Q: The target is a DUF721 domain-containing protein from Chlorobium, with this sequence: MKKEISRQKKDPRHIALIVEEVCDRLGMTEACEQYKALQSWKDIVGDTIAAQTTIERLTQGQLHVRVKNSVWRMELNFRKKELAEKMNSLSGTTVVREIIFR

The starting design is an 87-residue minibinder: NEELDLVVEVVTSGLNEAEKKKFKKKYKKVKKEAYKAGLSPDDIIDIFEEALIEIAKKGPSPEGAGDAFIKELKKALEKKKKEKKNQ

The predicted pose of the binder on its target:
Amino acid sequence: MKKEISRQKKDPRHIALIVEEVCDRLGMTEACEQYKALQSWKDIVGDTIAAQTTIERLTQGQLHVRVKNSVWRMELNFRKKELAEKMNSLSGTTVVREIIFR
Amino acid sequence: NEELDLVVEVVTSGLNEAEKKKFKKKYKKVKKEAYKAGLSPDDIIDIFEEALIEIAKKGPSPEGAGDAFIKELKKALEKKKKEKKNQ
């Protein structure tokens, strides 16, 4: 029996699928690569750290990330080069040159 | 909200700083109107999705993805406001 699909939009990947379609239809290759790199944040840092962070923007290779907890902000600053490298590896290009934790 | 910030990054990715500033001014106005109209966070996600779907359907536009997104976002906002009024 087919259940009516809820419009509550609790699946965070729903809007991501739409964004990928936008990139494909509009020919926005660089934007799509940036989006894919940003999408990888949770996978790279894990659910616990992702819950403590909010990606604010990616501008000219600078990824701005707000961190709720000062202890986590210190820990993430220690790892900033590793995290940038992992994001770039997953995207296949150098999208993130520097991460700024605030 | 973090998903919405990512959407903004996509639609403004090709813009210079002056163009991004203009986009952010227009975007702030739309967000302010949405909050004034009593839209929930889920309602805001809905109008973002509708706007994205519409610009994907229309394809590349001469005004660029940022302006096209704002145009469709305003349309989706007005539609959502009318739906709440008719209830």

How does it sit on the target?

A: Every structure and effect on binding here comes from computation, not experiment. On the binder's first helix, Glu3, Leu6, Val7 and Val10 cover target Ile15, Val19, Tyr35 and Leu38. Its third helix, including Glu49, Leu52 and Ala56, lies along target Ile15, Ile18 and Val22. Binder Asp46 forms a salt bridge with target Lys9, and binder Ala56 makes a backbone hydrogen bond to target Arg25. Farther along, binder Pro60 and Ala65 meet target Leu26 and Met28.

Q: Would E2Q with L6N hurt how this binder sticks to the target?

A: No, it's predicted to help a great deal, and this variant becomes the incumbent, the best design so far. Binder Glu2 only grazes target Thr53, whereas Gln2 rests against target Ile55 and hydrogen-bonds to its backbone. Binder Asn6 keeps leucine's contacts with target Tyr35 and Leu38 and adds a hydrogen bond to Gln39. Amides can both donate and accept hydrogen bonds, which may suit this patch, though the credit can't be divided between them.

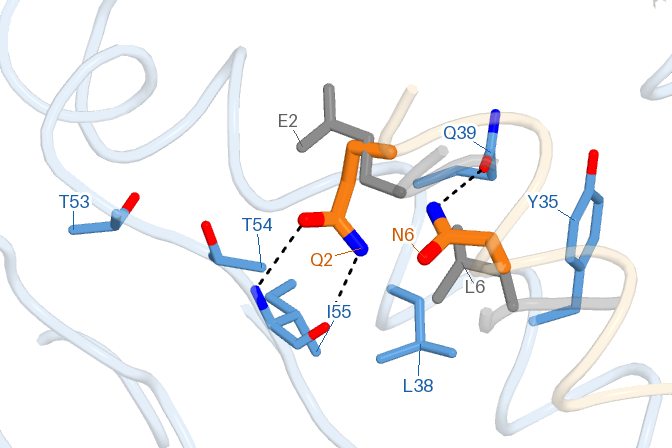
L6N and E2Q near target Tyr35, Gln39 and Ile55, with old side chains gray, new ones orange and target residues blue. In every panel, a dashed line is a polar contact in that particular model; the text follows the consensus of the predictions, so the two can differ.

Q: What's the verdict on adding D46Q and L52I?

A: Very unfavourable, with much weaker predicted binding. In the incumbent, Asp46 no longer has a lasting partner, while Leu52 nestles among target Ile15, Ile18 and Val22. Isoleucine branches closer to the backbone and may fit there poorly, but the variant has no reliable placement to confirm that.

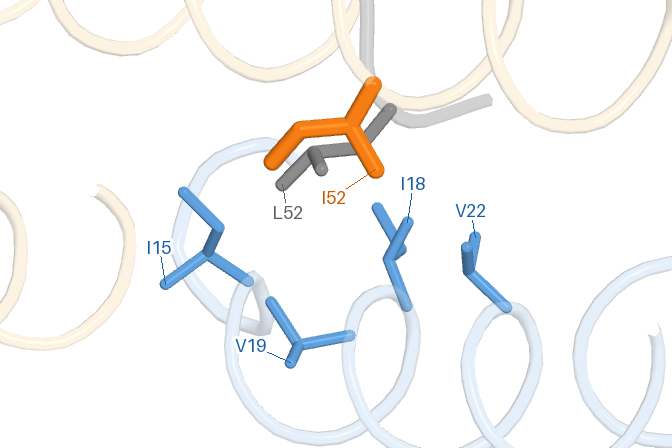
L52I beside target Ile15, Ile18, Val19 and Val22.

Q: What happens to binding if we go with N6Y and I53V?

A: It's predicted to get weaker. Binder Val53 touches target Ile18 as isoleucine does. Binder Tyr6 extends to target Ile55 but loses asparagine's hydrogen bond to target Gln39, and binder Gln2 loses its bond to the target backbone. The extra packing seems a poor trade for those bonds.

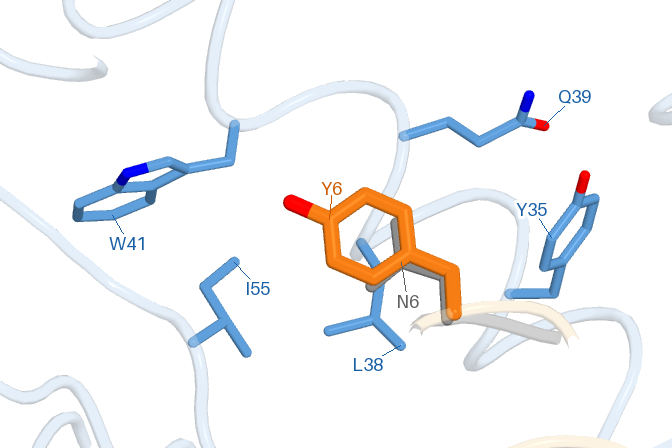
N6Y among target Tyr35, Leu38, Gln39, Trp41 and Ile55.

Q: Does binding rise after I55F and K57W?

A: No, it's predicted to fall sharply. Binder Ile55 leans on target Leu26 in the incumbent, and binder Lys57 just brushes target Arg25. Two bulky rings might crowd this end of the third helix, although the variant's position is too uncertain to show their contacts.

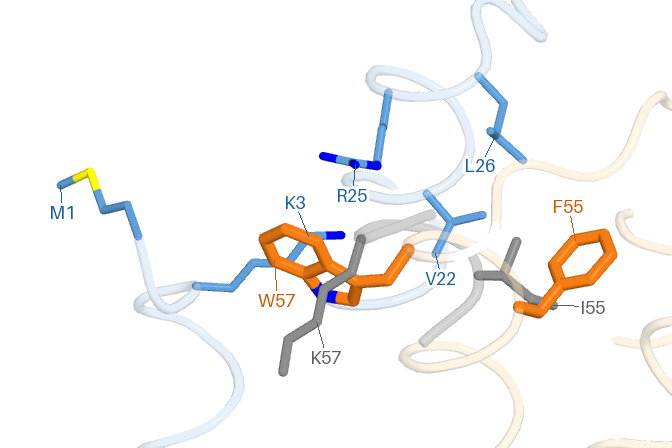
I55F and K57W with target Val22, Arg25 and Leu26.

Q: Would E49K with P60V hurt the binder's hold?

A: Yes, it's predicted to hurt badly. Binder Glu49 lies against target Ile15 and Ile18 and can hydrogen-bond to His14, while binder Pro60 meets target Leu26. No convincing complex emerges for the variant. Reversing the charge or losing proline's restraint on the loop could each be responsible.

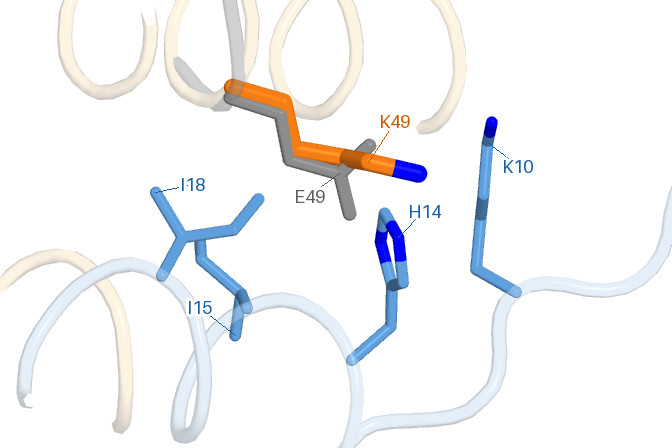
E49K, with the variant laid onto the earlier design's pose, near target Lys10, His14, Ile15 and Ile18.

Q: What's the verdict on K20N and D46V?

A: Neutral. Predicted binding is about the same, so the incumbent stays. Binder Lys20 only skims target Thr59, and binder Asp46 has no consistent contact. Neither replacement finds a steady partner, which suggests these positions contribute little.

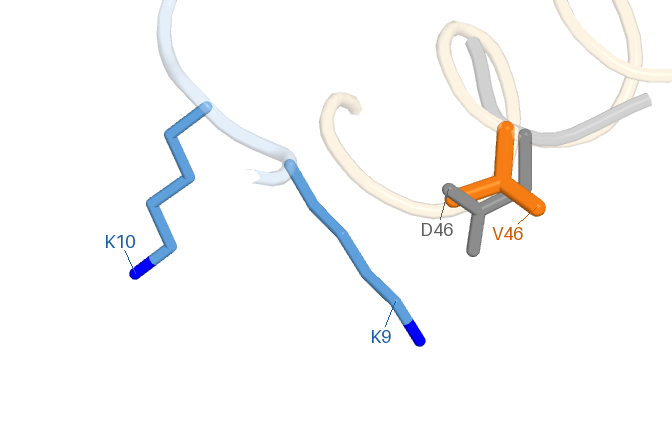
D46V with target Lys9 and Lys10.

Q: What happens with E3W and N6Y together?

A: Modelled binding gets far weaker. Binder Glu3 touches target Pro12 in the incumbent, and binder Asn6 supplies the hydrogen bond to target Gln39. The variant can't be placed with confidence, so crowding by two large aromatics on neighbouring helical turns is only a possible explanation.

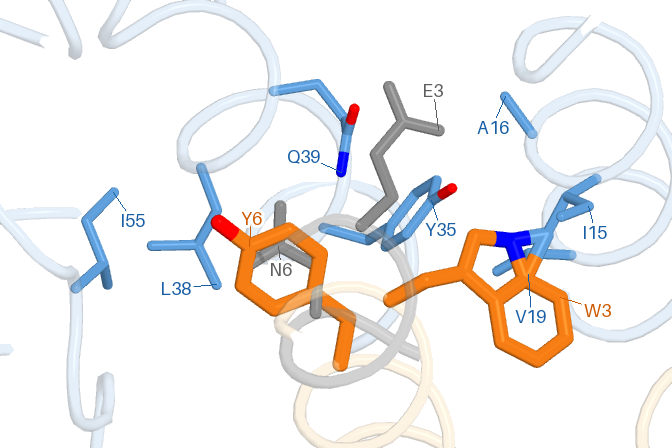
N6Y and E3W with target Ile15, Tyr35, Leu38 and Gln39.

Q: Tell me whether binding rises after N6F and S13L.

A: No, the prediction is a steep fall. Binder Ser13 sits in a loop at the fringe of target Met28, Ala31 and Gln34. Phenylalanine's side chain can't reproduce binder Asn6's hydrogen bond to target Gln39, which may matter, but where either new residue would sit is unresolved.

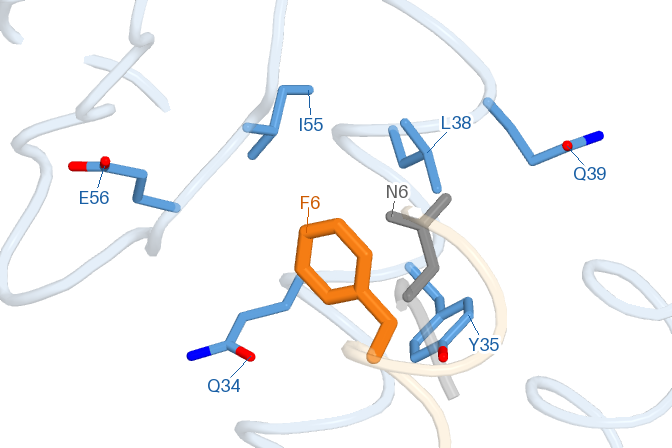
N6F with target Tyr35, Leu38, Gln39 and Ile55.

Q: Would V8L with E9M hurt how it sticks?

A: No, it's expected to help, and this variant becomes the incumbent. Binder Glu9 contacts target Leu38 and Arg57; Met9 keeps both and adds Ile55 and Glu56 on the target's strand. A flexible, uncharged chain plausibly fits better between helix and strand. Binder position 8 makes no steady target contact either way, though leucine could help indirectly.

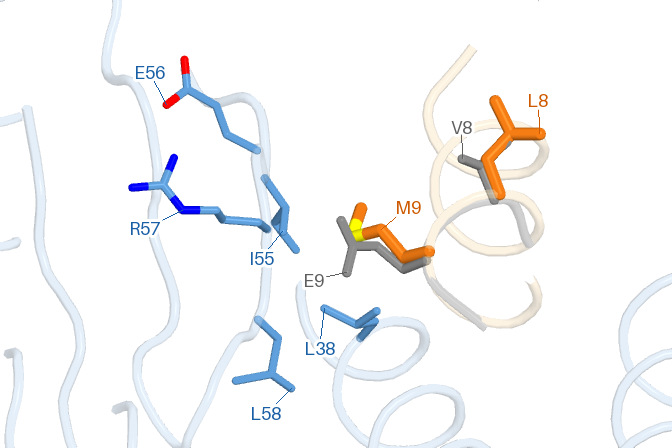
E9M and V8L with target Leu38, Ile55, Glu56 and Arg57.

Q: On that background, what's the verdict on M9V and A56D?

A: Strongly unfavourable for predicted binding. Binder Val9 keeps only target Leu38, giving up methionine's contacts with the strand. Binder Asp56 still touches target Val22, but lacks alanine's backbone hydrogen bond to target Arg25 and brings a negative charge close to target Glu21. Shorter reach and repulsion may both contribute.

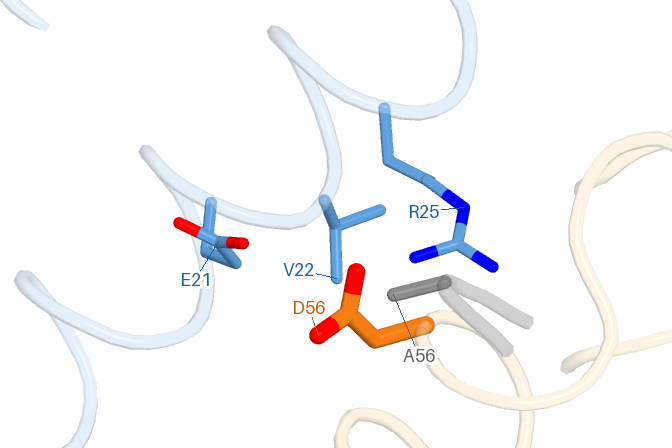
A56D beside target Glu21, Val22 and Arg25.

Q: What happens if we go with N6S and L52M?

A: Computed binding gets much weaker. Binder Ser6 retains target Tyr35 but loses Leu38 and the bond to Gln39, and binder Gln2 lets go of target Ile55. Binder Met52 keeps target Val22 while exchanging Ile15 and Ile18 for Val19. Both helices lose contacts, so neither substitution can be singled out.

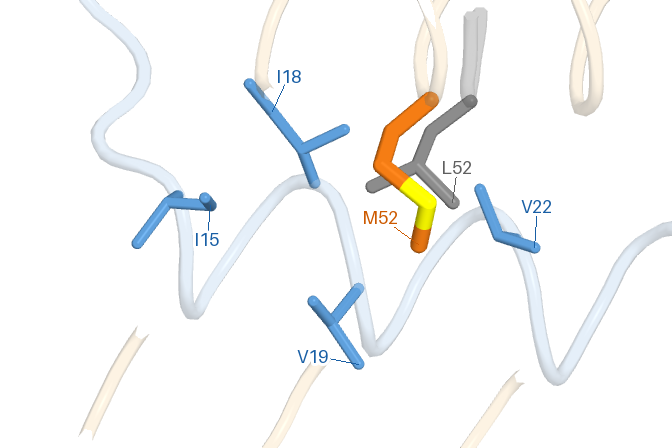
L52M among target Ile15, Ile18, Val19 and Val22.

Q: Does binding go up after V10I and I45E?

A: No, it's predicted to fall. Binder Val10 sits against target Val19 and Tyr35, whereas Ile10 keeps Tyr35 but leaves Val19 for Ala31 and Gln34. The larger side chain may not fit valine's niche. Binder position 45 has no lasting target contact in either form, so any effect there is probably indirect.

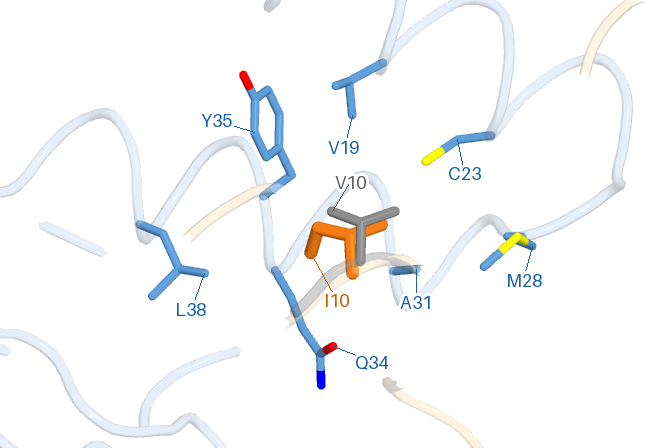
V10I with target Val19, Ala31, Gln34 and Tyr35.

Q: Would Q2E with N6Q hurt binding?

A: Yes, severely, according to the prediction. Binder Gln6 preserves asparagine's contacts, including the bond to target Gln39. Binder Glu2, however, loses target Ile55, and the bond from binder Ala56 to target Arg25 also disappears. Glutamate's inability to donate a side-chain hydrogen bond may explain part of this, without clearing N6Q.

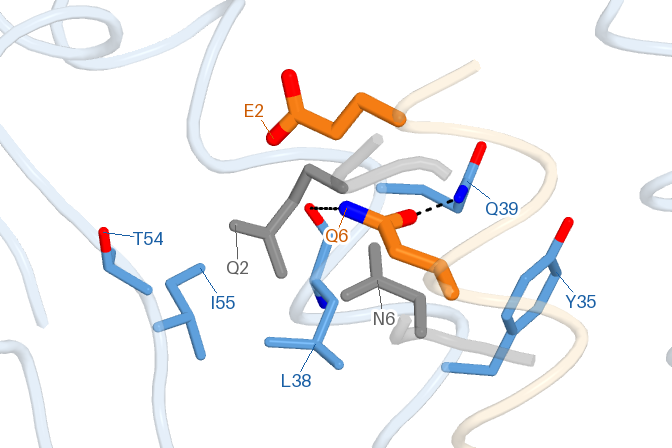
N6Q and Q2E near target Tyr35, Leu38, Gln39 and Ile55.

Q: What's the verdict on Q2E with M9E?

A: Very unfavourable, with far weaker modelled binding. Both restore starting residues. Binder Glu2 merely grazes target Lys42, and binder Glu9 has no stable contact, so neither holds the target's strand as glutamine and methionine do. Binder Asn6 also loses its bond to target Gln39. Negative charge may be unwelcome along a strand that carries target Glu56.

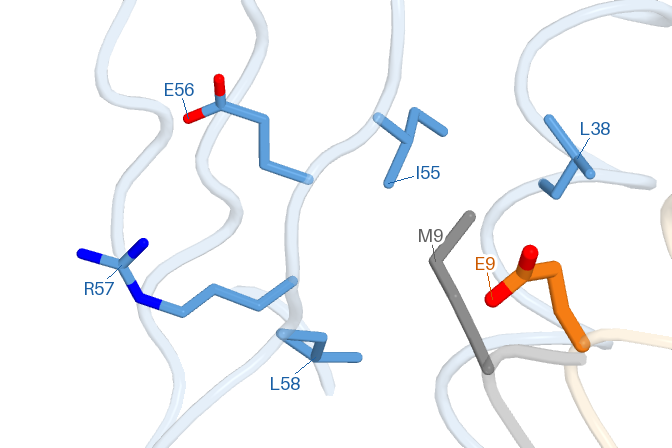
M9E with target Leu38, Ile55, Glu56 and Arg57.

Q: What happens when N6Q is paired with M9E?

A: Binding is again predicted to weaken greatly. Binder Gln6 keeps asparagine's partners, but binder Glu9 holds none of methionine's, and binder Gln2 stops packing against target Ile55. A hydrogen bond gained between binder Glu49 and target His14 apparently doesn't compensate for the poorer coverage of the strand.

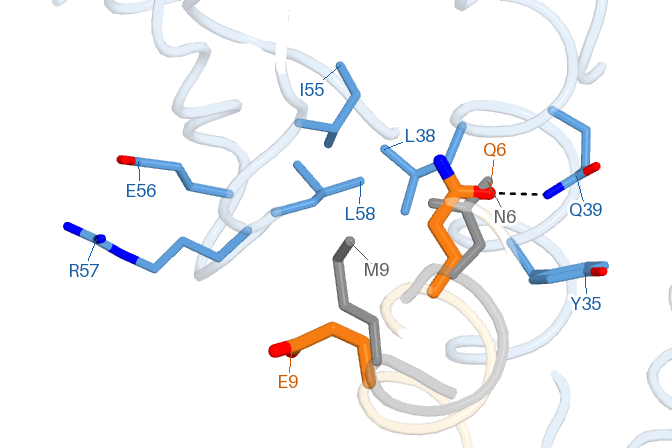
N6Q and M9E with target Tyr35, Leu38, Gln39, Ile55 and Arg57.

Q: Tell me whether binding rises after Q2Y and A56V.

A: No, it's expected to fall. Binder Tyr2 packs against target Leu38, Trp41 and Ile55, bonding to the backbone of Leu38 instead of Ile55. Binder Val56 keeps alanine's contacts and adds packing against target Glu21 and Arg25. Meanwhile binder Met9 trades target Arg57 for Gln34 and Tyr35. With so much contact gained, these changes don't readily explain the decline.

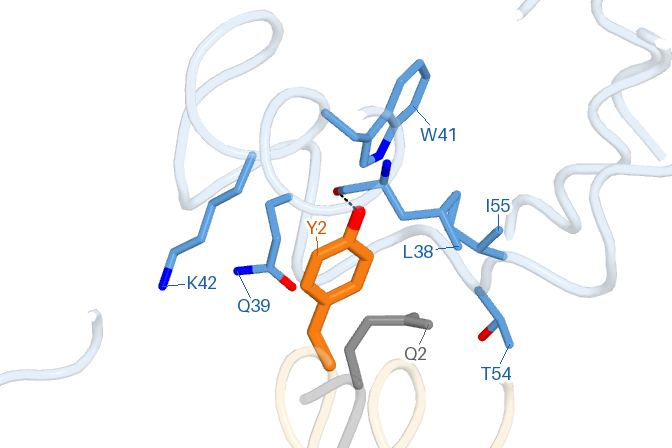
Q2Y near target Leu38, Trp41, Lys42 and Ile55.

Q: Which design comes out best overall?

A: The one carrying E2Q, L6N, V8L and E9M. It has a confidently modelled interface and far better predicted binding than the start. Its sequence is: NQELDNVLMVVTSGLNEAEKKKFKKKYKKVKKEAYKAGLSPDDIIDIFEEALIEIAKKGPSPEGAGDAFIKELKKALEKKKKEKKNQ

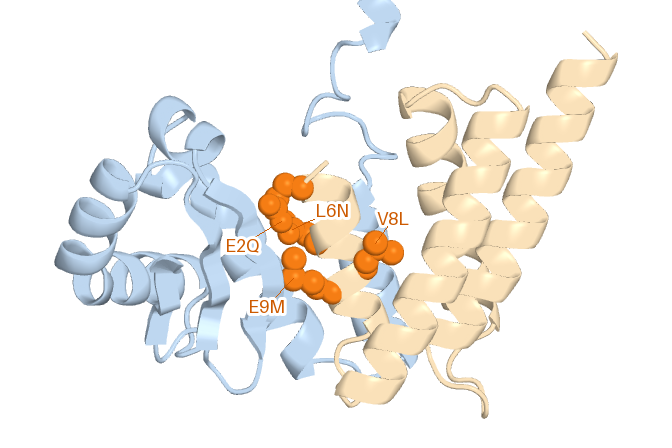
The whole final complex, with the target pale blue, the binder pale orange and side chains that differ from the start as orange spheres.

Q: So what does this target want from a binder?

A: On the binder's first helix, the predictions favour neutral amides at two sites: Gln2 for the backbone of target Ile55, and Asn6 for target Gln39 beside Tyr35 and Leu38. They also favour a long, uncharged Met9 spanning target Leu38 and the strand, and a compact Val10 against target Val19 and Tyr35. Along the third helix and the following loop, they favour keeping binder Glu49, Leu52, Ile53, Ile55, Ala56 and Pro60 over the target's hydrophobic stripe of Ile15, Ile18, Val22 and Leu26.

They argue against glutamate at binder positions 2 and 9, aromatics or serine at 6, a short side chain at 9, and an acid at 56 beside target Glu21. Because the substitutions come in pairs, each single-position preference is an inference. Across these variants, well-placed hydrogen bonds and side chains of suitable reach are predicted to serve better than added aromatic bulk.